The target is a DUF952 domain-containing protein from Balneolaceae: MIRKLLEIDLLFTLIRKEDWKAFSESGIFEPDSLEEQGYIQCFLGSQIQEAANSFFSKENDLLLIVIDPLRLQVPIKHEKEGDQTYPNVYGSFSIDAIIDRIVLRKGKKGDFSVKVKHFD

The starting antibody Fv, with each chain numbered sequentially: VH: EVQLVQSGAEVKKPGSSVKVSCKASGGIFSSDSFSWVRQAPGQGLEWMGVISLLFDLVNYAQKFQGRVTITADESTSTAYMELSSLRSEDTAVYYCARARRLSSGLLSWGQGTLVTVSS VL: NFMLTQPHSVSESPGKTVTISCTRSSGKIGDFSVQWYQQRPGSAPTTVIYENNKRPSGVPDRFSGSIDSSSNSASLTISGLKTEDEADYYCQSYDVFLETSVFGGGTKLTVL

All structures and outcomes here are computed predictions, and none has been checked by experiment.

## Candidate 1

What happens with heavy Ile28Tyr + heavy Ser31Gln + light Glu99Trp? Heavy Ile28 has no steady contact, heavy Ser31 grazes target Phe119, and light Glu99 forms a salt bridge with target Arg105.

Predicted binding is greatly reduced, so the starting antibody remains the working design. The candidate cannot be placed reliably on the target. Losing the salt bridge may contribute, but no single replacement can be blamed.

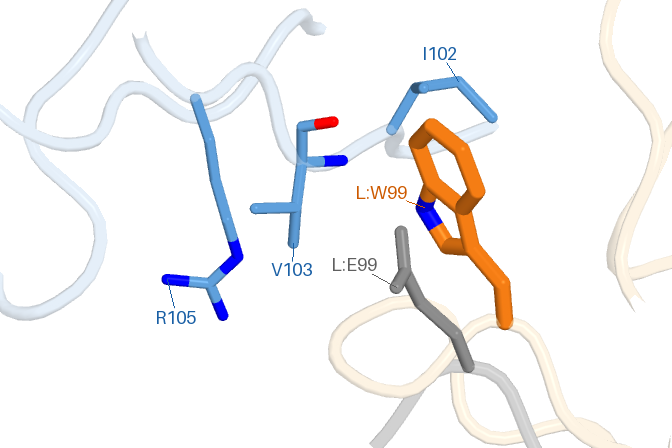
Light Glu99Trp, with the old side chain gray, the new one orange, and target Ile102, Val103 and Arg105 blue. Dashes in these pictures mark polar contacts in a single prediction; the text counts only contacts that most of the models share.

## Candidate 2

Does heavy Asp32Trp matter, at a CDR-H1 position with no lasting target contact?

Predicted binding is unchanged, and aspartate stays. The much larger tryptophan finds no steady partner either.

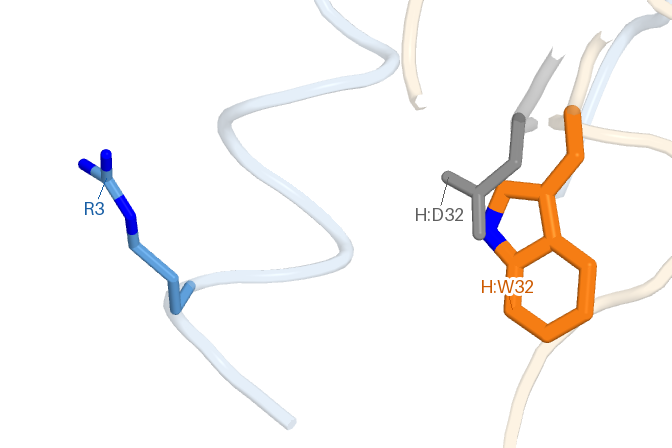
Heavy Asp32Trp with target Arg3.

## Candidate 3

How does heavy Leu54Ile + light Phe32Tyr + light Val96Ile fare? Heavy Leu54 lies against target Val116 and shares a backbone hydrogen bond with target Lys117. Both light residues rest on target Arg101.

This candidate is a poorer predicted binder and is dropped. The isoleucines preserve the old contacts, but the tyrosine only brushes target Arg101. Looser ring packing is a possible cause, though it is not tested alone.

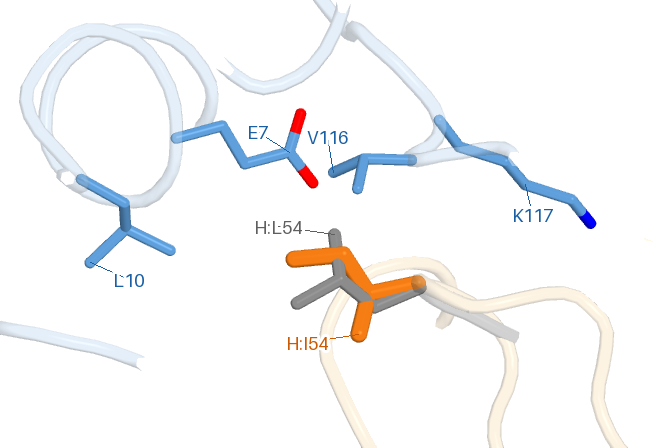
Heavy Leu54Ile with target Leu10, Val116 and Lys117.

## Candidate 4

What does light Glu99Ser do in CDR-L3, where glutamate pairs with target Arg105?

The predicted effect is negative, so glutamate is retained. Short, neutral serine scarcely reaches the arginine, suggesting that the salt bridge is valuable.

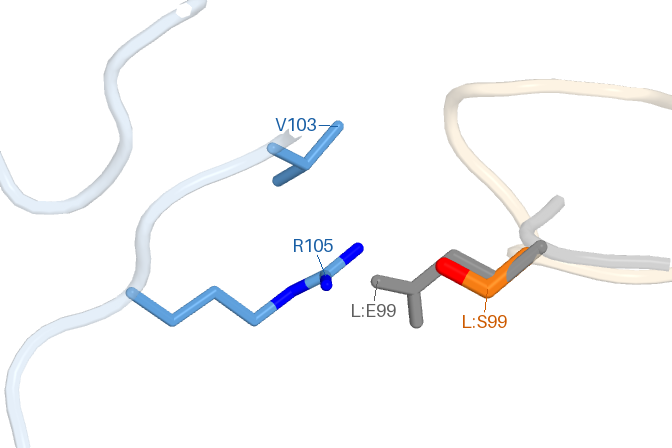
Light Glu99Ser with target Val103 and Arg105.

## Candidate 5

What follows from heavy Arg101Gly in CDR-H3? The arginine leans on target Ile99, hydrogen-bonds to its backbone and sits near target Arg71.

Predicted binding is improved, and this becomes the working design. Glycine only skims target Ile99 and Asp100, but the antibody shifts. Heavy Arg100 gains a salt bridge with target Asp68 while nearing target Arg71, heavy Asp56 meets target Lys117, and light Phe97 leaves target Leu63. Removing a bulky, positive side chain may let the loop settle more comfortably.

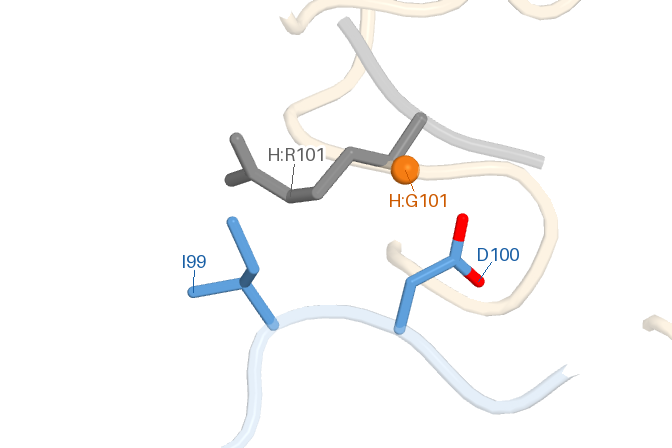
Heavy Arg101Gly with target Ile99 and Asp100.

## Candidate 6

What does heavy Ile28Tyr do alone? This CDR-H1 isoleucine now grazes target Leu5 and Leu6.

The predicted effect is neutral, and isoleucine stays. Tyrosine merely brushes target Lys4, so the position appears peripheral.

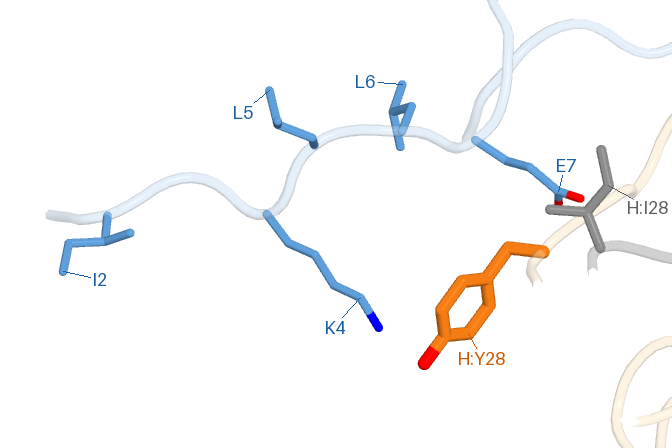
Heavy Ile28Tyr with target Lys4, Leu5 and Leu6.

## Candidate 7

How does heavy Asp56Leu + heavy Arg100Lys + light Phe97Tyr compare? Heavy Asp56 touches target Lys117. Heavy Arg100 pairs with target Asp68 and lies against Ile99, near Arg71. Light Phe97 contacts target Lys17 and Val103, with a backbone hydrogen bond to Arg105.

Predicted binding is about the same, and none is adopted. Leucine and tyrosine keep the earlier contacts, the new lysine has no steady partner, and heavy Glu74 gains packing against target Lys117. Gains and losses could be cancelling.

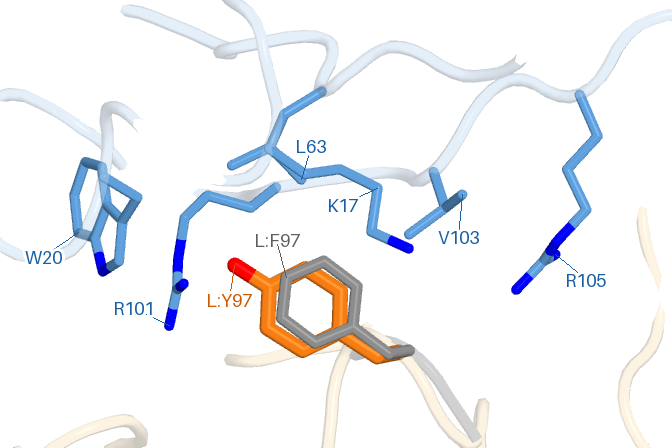
Light Phe97Tyr with target Lys17, Val103 and Arg105.

## Candidate 8

What about heavy Ser103His? This CDR-H3 serine hydrogen-bonds to target Asp100 through both backbone and side chain.

The replacement is disfavored by the calculation and discarded. Histidine presses against target Asp100 and Arg101 and hydrogen-bonds to the latter instead. Light Asp31 gains a salt bridge with target Lys21, but heavy Ser104 loses its bond to the backbone of target Ile99. The ring probably disturbs a close polar fit.

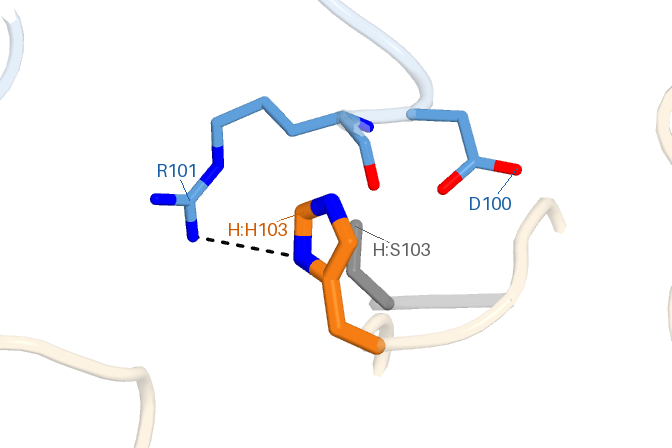
Heavy Ser103His with target Asp100 and Arg101.

## Candidate 9

What is the effect of heavy Phe55Met in CDR-H2? The ring covers a hydrophobic patch of target Phe12, Leu64, Val66, Ile102, Val114 and Val116.

Predicted binding holds level, and phenylalanine remains. Methionine still reaches target Leu64, Ile102 and Val116, so a flexible nonpolar chain seems sufficient.

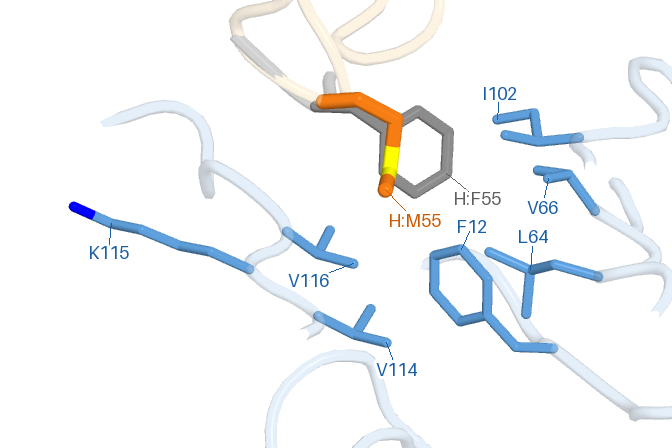
Heavy Phe55Met with target Phe12, Leu64, Ile102 and Val116.

## Candidate 10

Does light Asp31Glu make a difference? This CDR-L1 aspartate makes only glancing contact with target Trp20, Lys21 and Arg101.

The candidate is a better predicted binder and becomes the working design. Glutamate lies against target Trp20 and Lys21, and its backbone hydrogen-bonds to Trp20. Light Phe32 also reaches that tryptophan, light Phe97 regains target Leu63, and hydrogen bonds around heavy Ser103 rearrange. Since the charge is the same, extra reach is the likely benefit.

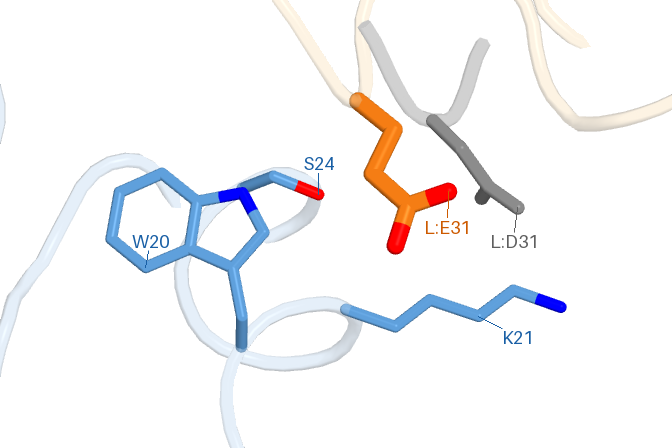
Light Asp31Glu with target Trp20, Lys21 and Ser24.

## Candidate 11

What comes of heavy Leu102Arg? This CDR-H3 leucine holds target Asp100 through a backbone hydrogen bond.

Predicted binding is reduced, so arginine is not kept. It preserves that bond, adds a salt bridge with target Asp100 and bonds to the backbone of target Arg101. However, heavy Leu54 leaves target Val66 and light Glu31 leaves target Lys21. The contacts do not clearly explain the result.

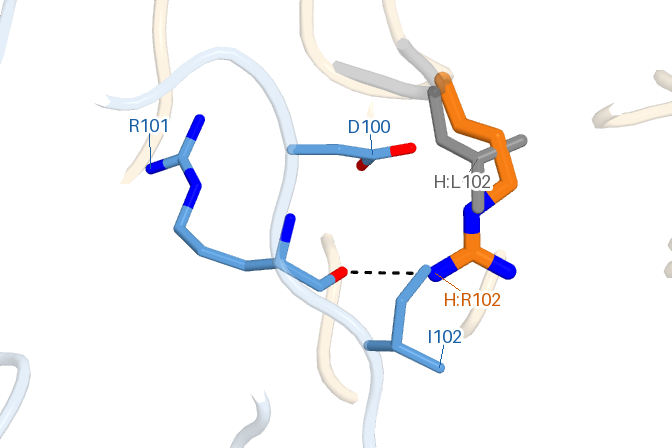
Heavy Leu102Arg with target Asp100, Arg101 and Ile102.

## Candidate 12

How does heavy Ser52Thr + heavy Leu102Gly + light Lys28Val perform? Heavy Ser52 grazes target Asp100, heavy Leu102 bonds to it through the backbone, and light Lys28 brushes target Glu25.

The predicted effect is positive, and all three enter the working design. Threonine and glycine keep the old contacts, while valine skims target Lys21. Heavy Ser103 regains hydrogen bonds to target Asp100, and heavy Phe55 recovers target Val114, though heavy Leu54 leaves target Val66. A more flexible CDR-H3 may help, but the credit belongs to the combination.

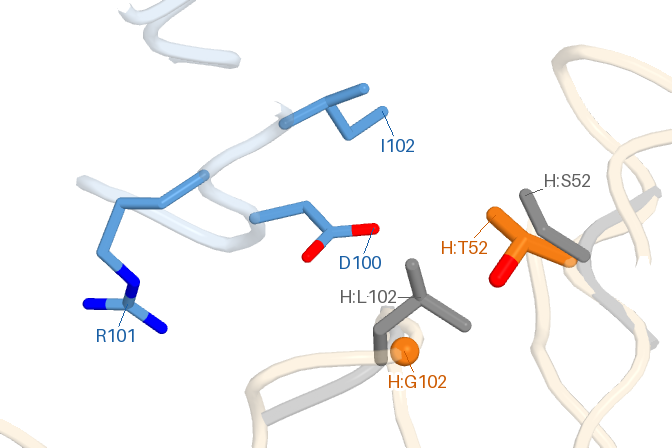
Heavy Leu102Gly + heavy Ser52Thr with target Asp100, Arg101 and Ile102.

## Candidate 13

What changes with heavy Ile28Thr, where isoleucine just reaches target Leu6?

The calculation has no clear preference, and the working design stands. Threonine makes no lasting contact, again suggesting a peripheral position.

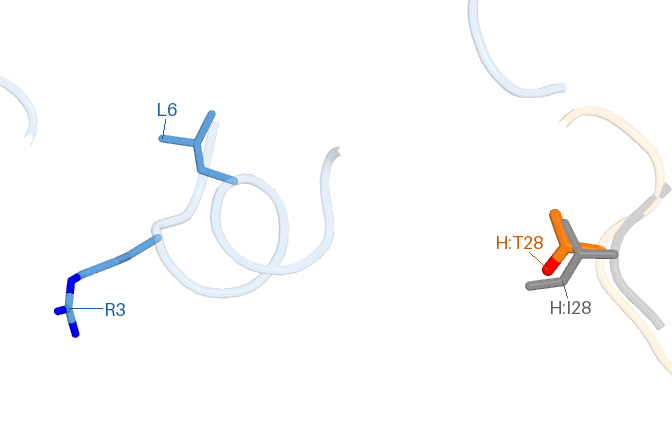
Heavy Ile28Thr with target Arg3 and Leu6.

## Candidate 14

Where does heavy Arg100Thr lead? The arginine forms a salt bridge with target Asp68 and rests on target Ile99, close to Arg71.

Predicted binding is reduced, and arginine stays. Threonine has no steady contact, but neither does lysine in candidate 7, whose predicted effect is neutral. Positive charge may therefore help even without a fixed salt bridge, or the replacements accompanying lysine may compensate.

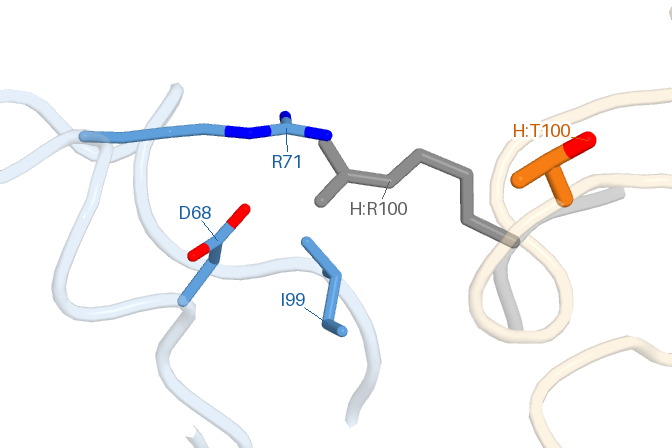
Heavy Arg100Thr with target Asp68, Arg71 and Ile99.

## What the predictions favor

The best design carries heavy Ser52Thr + heavy Arg101Gly + heavy Leu102Gly + light Lys28Val + light Asp31Glu. Its interface is modelled with confidence, and it is a far better predicted binder than the start.

Its sequence: VH: EVQLVQSGAEVKKPGSSVKVSCKASGGIFSSDSFSWVRQAPGQGLEWMGVITLLFDLVNYAQKFQGRVTITADESTSTAYMELSSLRSEDTAVYYCARARGGSSGLLSWGQGTLVTVSS VL: NFMLTQPHSVSESPGKTVTISCTRSSGVIGEFSVQWYQQRPGSAPTTVIYENNKRPSGVPDRFSGSIDSSSNSASLTISGLKTEDEADYYCQSYDVFLETSVFGGGTKLTVL

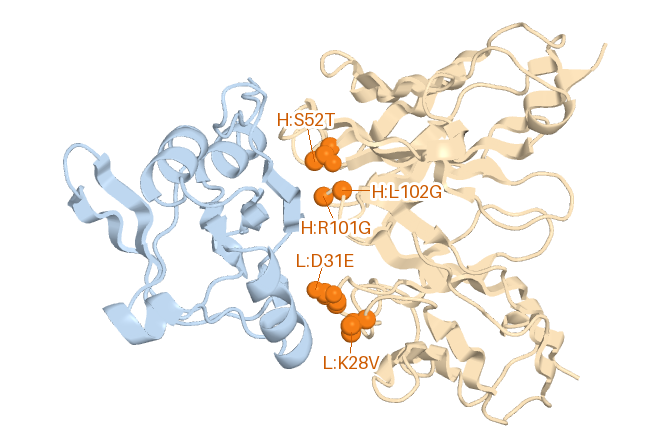
The final complex, with the target pale blue, the binder pale orange and the replaced side chains as orange spheres.

The predictions favor nonpolar side chains at heavy 54 and 55 against the patch around target Phe12 and Val116, with leucine at the first and phenylalanine or methionine at the second. In CDR-H3 they favor arginine at heavy 100 facing target Asp68, followed by small residues: glycine at 101, glycine at 102 (tested only in combination), and serine at 103 to hydrogen-bond with target Asp100.

On the light chain, they favor glutamate at 31 beside target Trp20 and Lys21, and at 99 opposite target Arg105. Light Phe32, Val96 and Phe97 supply the surrounding packing.

The calculations argue against removing the charge at light 99 or heavy 100, and against arginine at heavy 101 or 102 or histidine at heavy 103, even where these make extra local contacts. The replacements tried alone at heavy 28 and 32 bring no predicted gain.